Ranking minibinder variants against a Fis family transcriptional regulator

The surface covered by the binder combined an exposed strand edge, the sheet face beside it and a flanking helix rich in charged side chains. It belonged to a Fis family transcriptional regulator from Pseudoalteromonas, possibly a single domain of that protein. None of these binders was made or assayed; all structures and outcomes were computed.

Target sequence: MTKTEKRLDNALRKVLTTACENIKDVHRDFSHLTHTINLKKPDNTLQVTCFFIDDFALAQANCQQQLPSIERELIEQLRVMGIKPQSINFLVA

Starting 66-residue minibinder: QYIVAKVFRIVQENKDRLSVDEIHEILLREVGADVVKSFEQMEEGVFRLEFRSGNTMVIIFLRPRQ

Co-folded model of the target and the binder:
Amino acid sequence: MTKTEKRLDNALRKVLTTACENIKDVHRDFSHLTHTINLKKPDNTLQVTCFFIDDFALAQANCQQQLPSIERELIEQLRVMGIKPQSINFLVA
Amino acid sequence: QYIVAKVFRIVQENKDRLSVDEIHEILLREVGADVVKSFEQMEEGVFRLEFRSGNTMVIIFLRPRQ
């Protein structure tokens, strides 16, 4: 990794750790999030995947409009870095 | 994404009982050596996987605190 890629990787980890903490404080059945990115082409390759603990939890989150709230938190945290996620996906762990 | 979920589950299930090298072997077997390029632990609770596509996946497990 180049020096610039390491800085981006480190900053992204910190931002998404904070987002994960904030999401877990509000959404009890949220499990974790992970991300993928091509660090050589970061502007259009960031994808975030959010995991709920089981199928019931994800169905309830969807019915209760939790997904837009999680999306807003992620977008806001990433905005501080000047990065927009290409996608935010919701799955079961 | 199916592959992302599969990687996450393998790491989550094994991070507290297996070494990074042992988890890497499971990833090569279960996900595919033609898909997984490398796997490492960055720090406590943080794992990084490089796909042969050039994409990097990072998994962050928050500390279990009381």

The binder's third strand paired with the target's edge, with backbone hydrogen bonds from binder Thr56 and Val58 to target Ile37 and His35. The binder's first helix laid Val4 and Phe8 against the target's sheet. Each variant was built on, and compared with, the best design so far, called the reference.

For Phe8→Ala/Val58→Ile/Phe61→Leu, the predicted binding outlook was neutral. Binder Ala8 kept target Phe51 but no longer reached His32. In the binder's third strand, Ile58 held target His35 and lost Arg13, while Leu61 stayed against target His32. Contacts gained elsewhere, including a hydrogen bond from binder Gln12 to target Ser31, may have offset the losses. The start remained the reference.

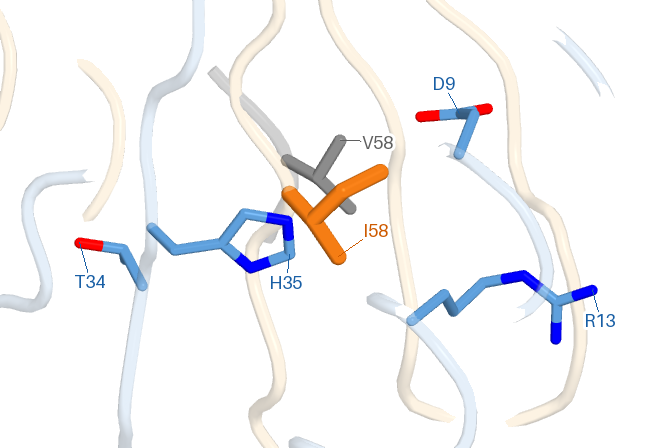
Val58→Ile, with the old side chain gray, the new one orange, and target Asp9, Arg13, Thr34 and His35 blue. In every panel, a dashed line is a polar contact in that particular model; the text follows the consensus of the predictions, so the two can differ.

In the modelling, Leu62→Pro appeared to boost binding. In the loop after the third strand, leucine had rested on target Cys20, Glu21 and Lys24. Proline gave up Glu21 but added Ser31 and His32, touching both helix and strand. Its ring restricts the backbone, which may have steadied the loop there. This variant became the reference.

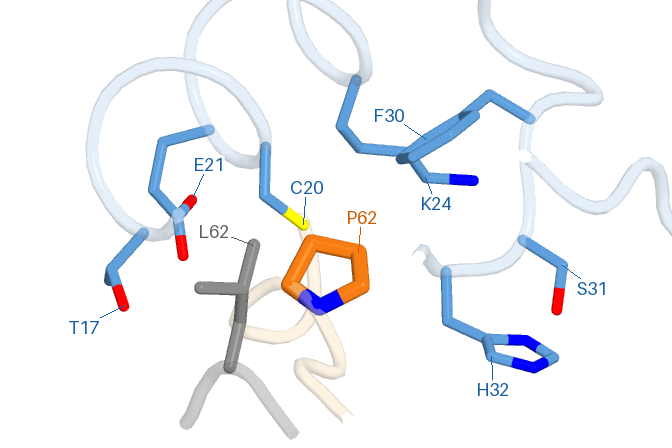
Leu62→Pro among target Cys20, Glu21, Lys24, Ser31 and His32.

The computed binding call for Glu43→Ser/Thr56→Val/Arg63→Lys was no change. Binder position 43, in the first strand, had no lasting target contact either way, and Val56 kept the backbone bond to target Ile37. In the binder's loop, Lys63 retained a backbone hydrogen bond to target Glu21 but lost arginine's salt bridge. The edits were not kept.

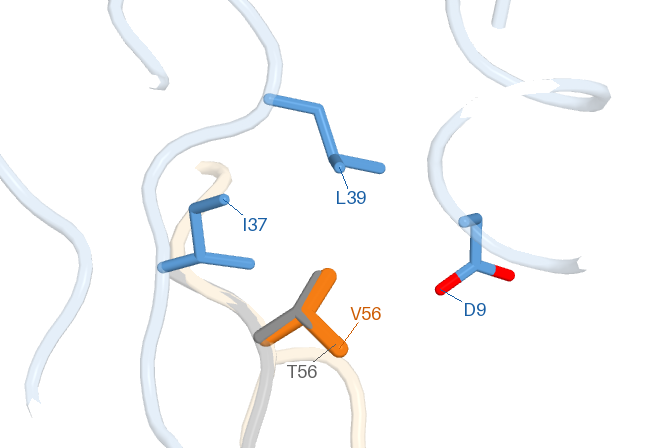
Thr56→Val near target Asp9, Ile37 and Leu39.

Arg65→Tyr was predicted to reduce affinity sharply relative to the reference. Near the binder's C terminus, arginine had formed salt bridges with target Glu21 and Asp25, hydrogen-bonded to the Glu21 backbone and lain against Lys24 and Arg28. Tyrosine made no stable contact, plausibly because a neutral ring could not replace those charge pairs. Arginine stayed.

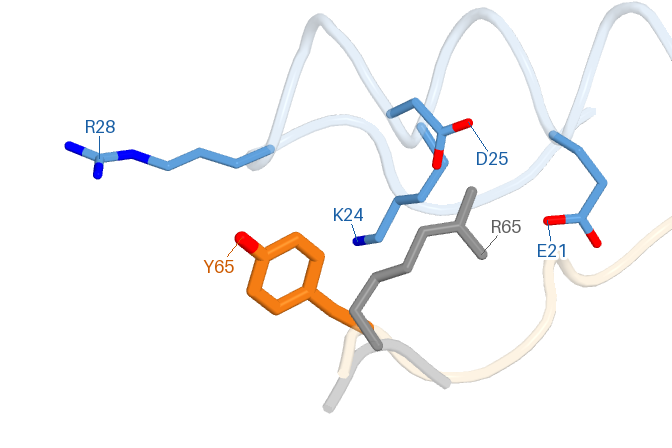
Arg65→Tyr beside target Glu21, Lys24, Asp25 and Arg28.

The Asn55→Thr/Thr56→Val/Val58→Thr variant was expected to bind less tightly than the reference. Along the binder's third strand, position 55 still only grazed the target, Val56 added contact with target Leu39, and Thr58 added a hydrogen bond to target His35. Partly burying a hydroxyl may have cost more than that bond returned, but the three effects could not be separated. The variant was dropped.

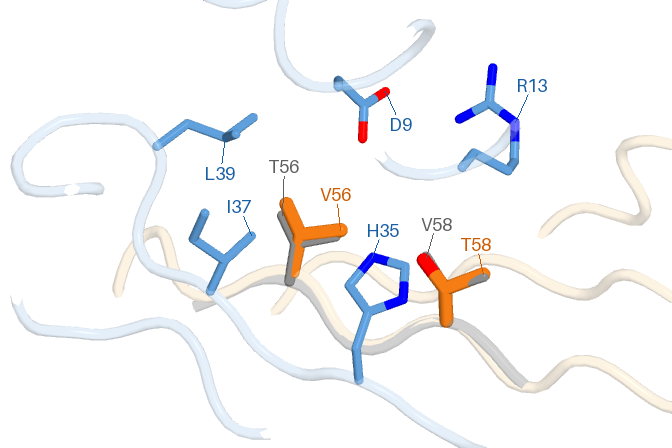
Val58→Thr and Thr56→Val with target Arg13, His35, Ile37 and Leu39.

For Val58→Ile/Ile60→Tyr/Arg65→Lys, the modelled binding outlook was negative. Binder Ile58 kept valine's contacts. Further along the strand, Tyr60 retained isoleucine's partners, reached target Arg13 and hydrogen-bonded to His35. Binder Lys65, however, merely brushed target Asp25, and binder Arg63 lost its salt bridge to target Glu21. Losses in the tail may have outweighed the added contacts, and the reference stood.

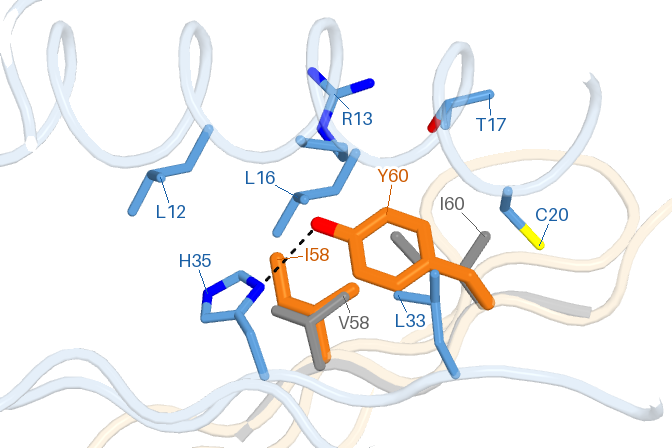
Ile60→Tyr and Val58→Ile with target Arg13, Leu16, Leu33 and His35.

In the calculations, Arg65→Lys alone appeared to compromise binding severely. Of arginine's contacts, lysine preserved only the salt bridge to target Asp25, and binder Arg63 again lost its bridge to target Glu21. Positive charge seemed insufficient in this reference, perhaps because arginine's broad guanidinium group can engage several partners at once. The edit was discarded.

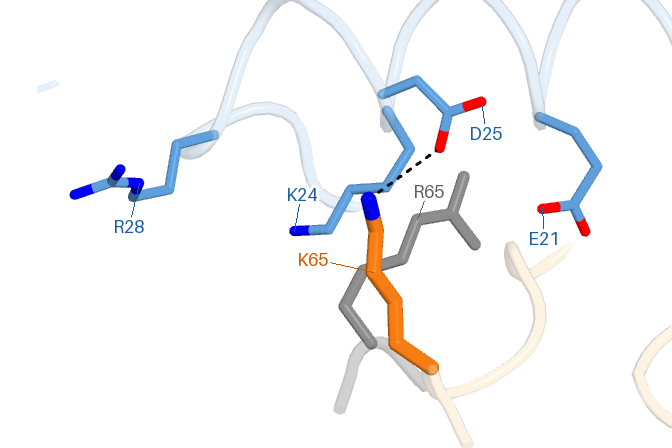
Arg65→Lys beside target Glu21, Lys24, Asp25 and Arg28.

The predicted binding call for Asn55→Phe was a large loss. Asparagine had hardly touched target Ile37 and Asn38, whereas phenylalanine pressed against both and against Thr45. Elsewhere, binder Arg48 and Val58 lost packing with target Asp9 and Arg13, respectively, and binder Arg65 lost its salt bridge to target Glu21. Fitting the ring may have shifted the binder. Asparagine was retained.

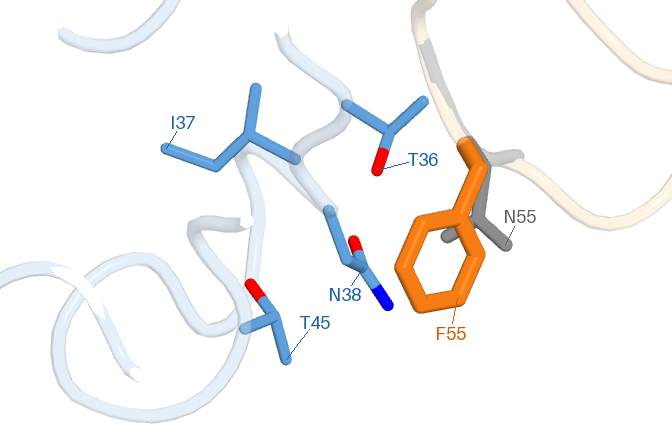
Asn55→Phe near target Thr36, Ile37, Asn38 and Thr45.

Phe8→Tyr/Gln12→His/Thr56→Gly was predicted to lower affinity greatly. On the binder's first helix, Tyr8 kept its packing and added a hydrogen bond to the backbone of target Val92, while His12 lost glutamine's faint contacts. Binder Gly56 still paired with target Ile37, but glycine generally favors strands poorly and may have loosened this one. No edit could be blamed individually, and none was kept.

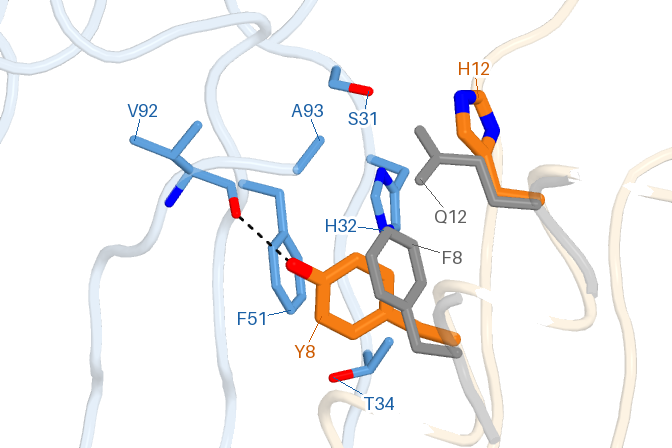
Phe8→Tyr and Gln12→His with target Ser31, His32, Phe51, Val92 and Ala93.

The Gln12→Arg/Met42→Val/Arg65→Lys variant was expected to bind far more weakly than the reference. Binder position 12 remained marginal, and Val42, in the first strand, met target Arg13 as methionine had. Binder Lys65 held only target Asp25. Since that edit had been very costly alone, it could have accounted for this result. The reference was unchanged.

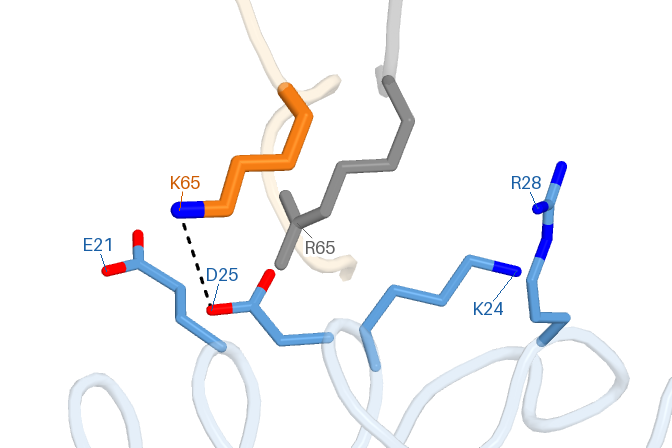
Arg65→Lys with target Glu21, Lys24, Asp25 and Arg28.

For Thr56→Lys, the computed binding outlook was strongly negative. Lysine kept the backbone bond to target Ile37 and reached Leu39, but binder Phe8, Arg48 and Val58 lost packing against target Phe51, Asp9 and Arg13, respectively. Side chains branched at the beta carbon, such as threonine and valine, suit strands, and losing that support may have mattered. Lysine was not adopted.

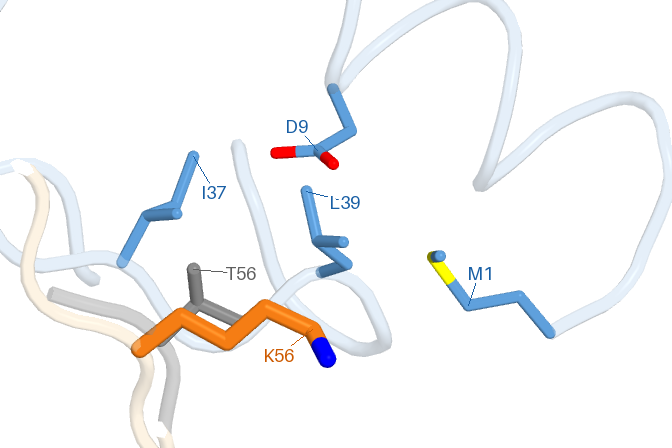
Thr56→Lys near target Met1, Asp9, Ile37 and Leu39.

The modelled binding call for Arg48→Val/Thr56→Ser/Arg65→Ile was a heavy loss. In the binder's second strand, Val48 gave up arginine's salt bridge to target Asp9. Binder Ser56 maintained the backbone pairing, while Ile65 touched only target Lys24. Removing charge pairs at both ends of the target helix was a plausible cause, though the serine could have contributed. The variant was set aside.

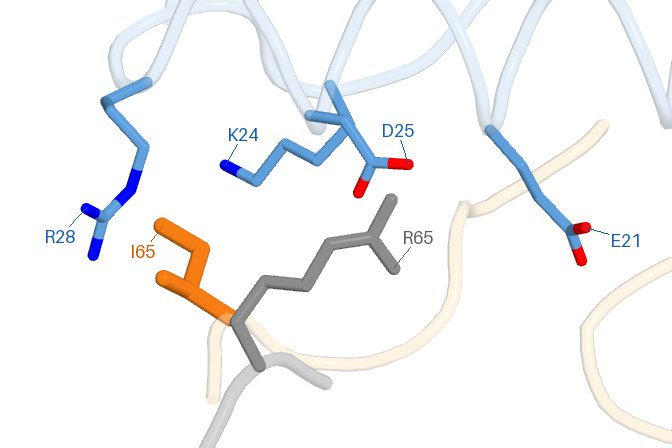
Arg65→Ile beside target Glu21, Lys24, Asp25 and Arg28.

Ile60→Tyr alone was predicted to enhance affinity. Isoleucine had sat against target Leu16, Thr17, Cys20 and Leu33, with a backbone bond to Leu33. Tyrosine preserved all of this, extended to Arg13 and His35, and hydrogen-bonded to His35. A large ring with a polar tip apparently suited the groove between helix and strand, suggesting that its companion edits had masked its benefit earlier. This variant became the reference.

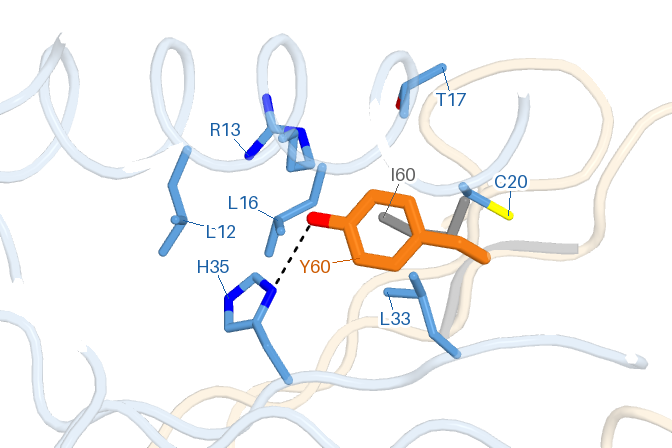
Ile60→Tyr among target Arg13, Leu16, Thr17, Cys20, Leu33 and His35.

The Gln1→Ser/Phe8→Ala/Thr56→Val variant was expected to bind more tightly than that reference. The binder's first residue had no persistent contact before or after. Position 8 traded target His32 for Phe51, and Val56 kept the backbone bond to target Ile37. Binder Gln12 gained a hydrogen bond to target Ser31, as in the earlier Ala8 variant, and binder Met57 met target Thr34. Alanine may have let the helix settle differently, but no edit was isolated. All three were carried forward.

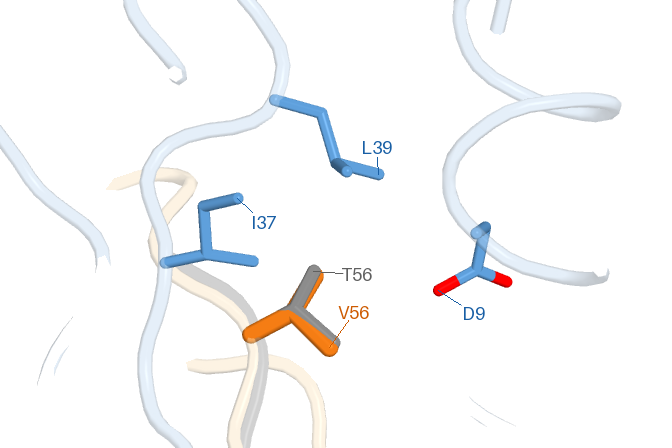
Thr56→Val with target Asp9, Ile37 and Leu39.

For Arg65→Gln, the predicted binding outlook was neutral. Glutamine lost the salt bridges to target Glu21 and Asp25 and only skimmed Lys24. The contacts did not explain why this was tolerated when earlier replacements were so costly, although the updated reference may have depended less on its tail. Arginine remained.

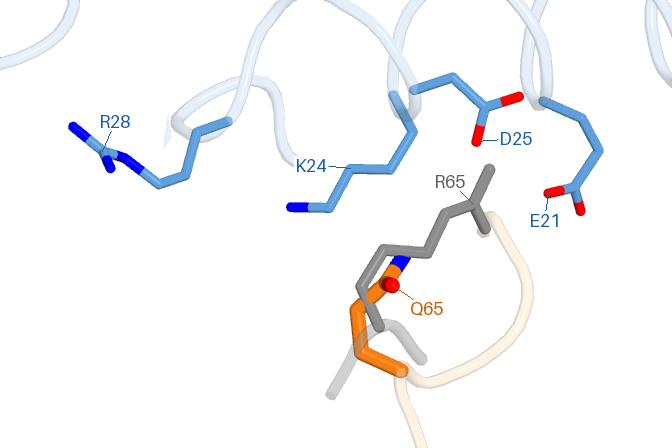
Arg65→Gln beside target Glu21, Lys24, Asp25 and Arg28.

As modelled, Ala5→Glu appeared to leave binding about the same. On the binder's first helix, alanine had lightly touched target Phe51 and Leu91. Glutamate leaned on Leu91 but formed no salt bridge, so its charge probably added little. The edit was not retained.

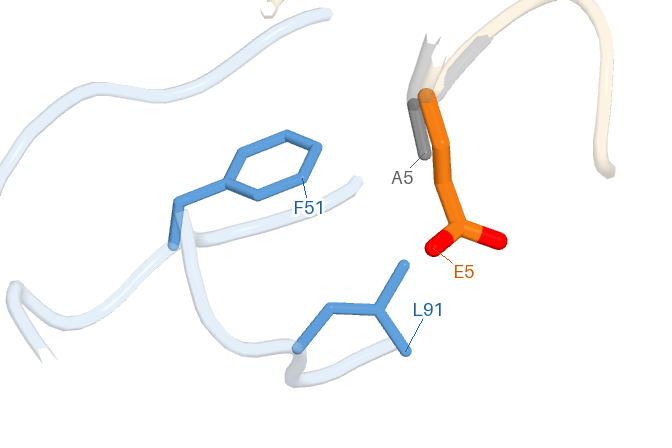
Ala5→Glu near target Phe51 and Leu91.

The computed binding call for Val58→Trp/Arg63→Lys/Arg65→Lys was no change. Binder Trp58 kept valine's contacts and added packing and a hydrogen bond with target Asp9. Neither lysine reproduced arginine's salt bridge to target Glu21, although Lys65 still paired with target Asp25. Gains on the strand may have balanced losses in the tail, and the reference held.

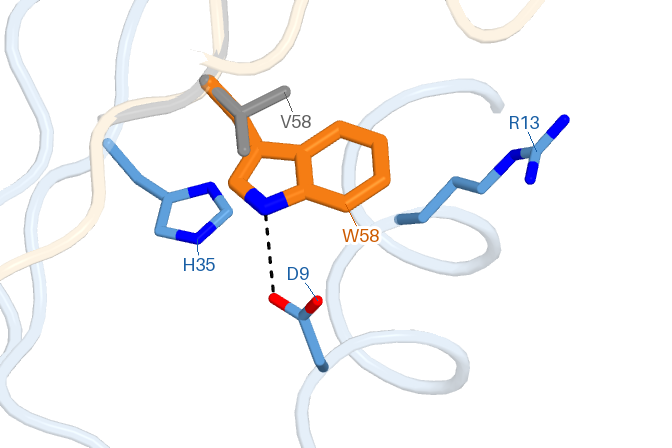
Val58→Trp with target Asp9, Arg13 and His35.

The best design overall carried Gln1→Ser/Phe8→Ala/Thr56→Val/Ile60→Tyr/Leu62→Pro. It ranked far above the start in predicted binding, and its interface was modelled with confidence.

Final sequence: SYIVAKVARIVQENKDRLSVDEIHEILLREVGADVVKSFEQMEEGVFRLEFRSGNVMVIYFPRPRQ

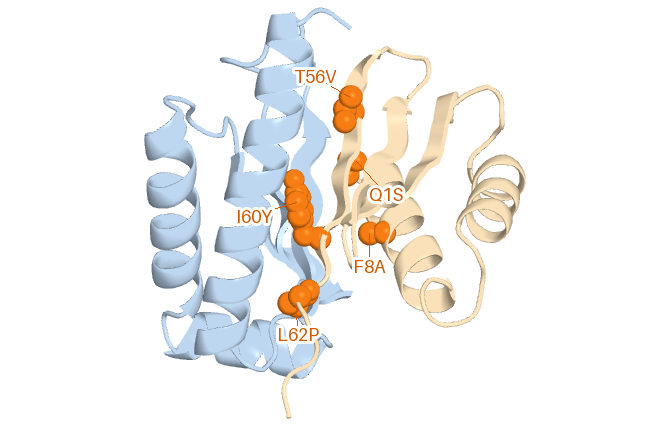
The final complex, with the target pale blue, the binder pale orange and side chains that differ from the start as orange spheres.

The predictions favored a binder strand whose positions 56, 58 and 60 paired with the backbone of target Ile37, His35 and Leu33. The clearest side-chain preferences were tyrosine at binder position 60, filling the groove and bonding to target His35, and proline at 62, spanning the target's helix and strand. Valine or threonine suited binder position 56, and valine suited 58, where larger hydrophobic residues also appeared in neutral combinations. Alanine sufficed at 8. Binder arginines at 48, 63 and 65 complemented target Asp9, Glu21 and Asp25, although glutamine at 65 was tolerated in the best design.

The predictions argued against phenylalanine at binder position 55, lysine at 56 and, at least in the earlier reference, tyrosine or lysine at 65. Glycine or serine at 56 and threonine at 58 were suspect only as parts of losing combinations. Several variants added a local contact and still ranked lower, so a new contact had to be weighed against what the rest of the interface gave up.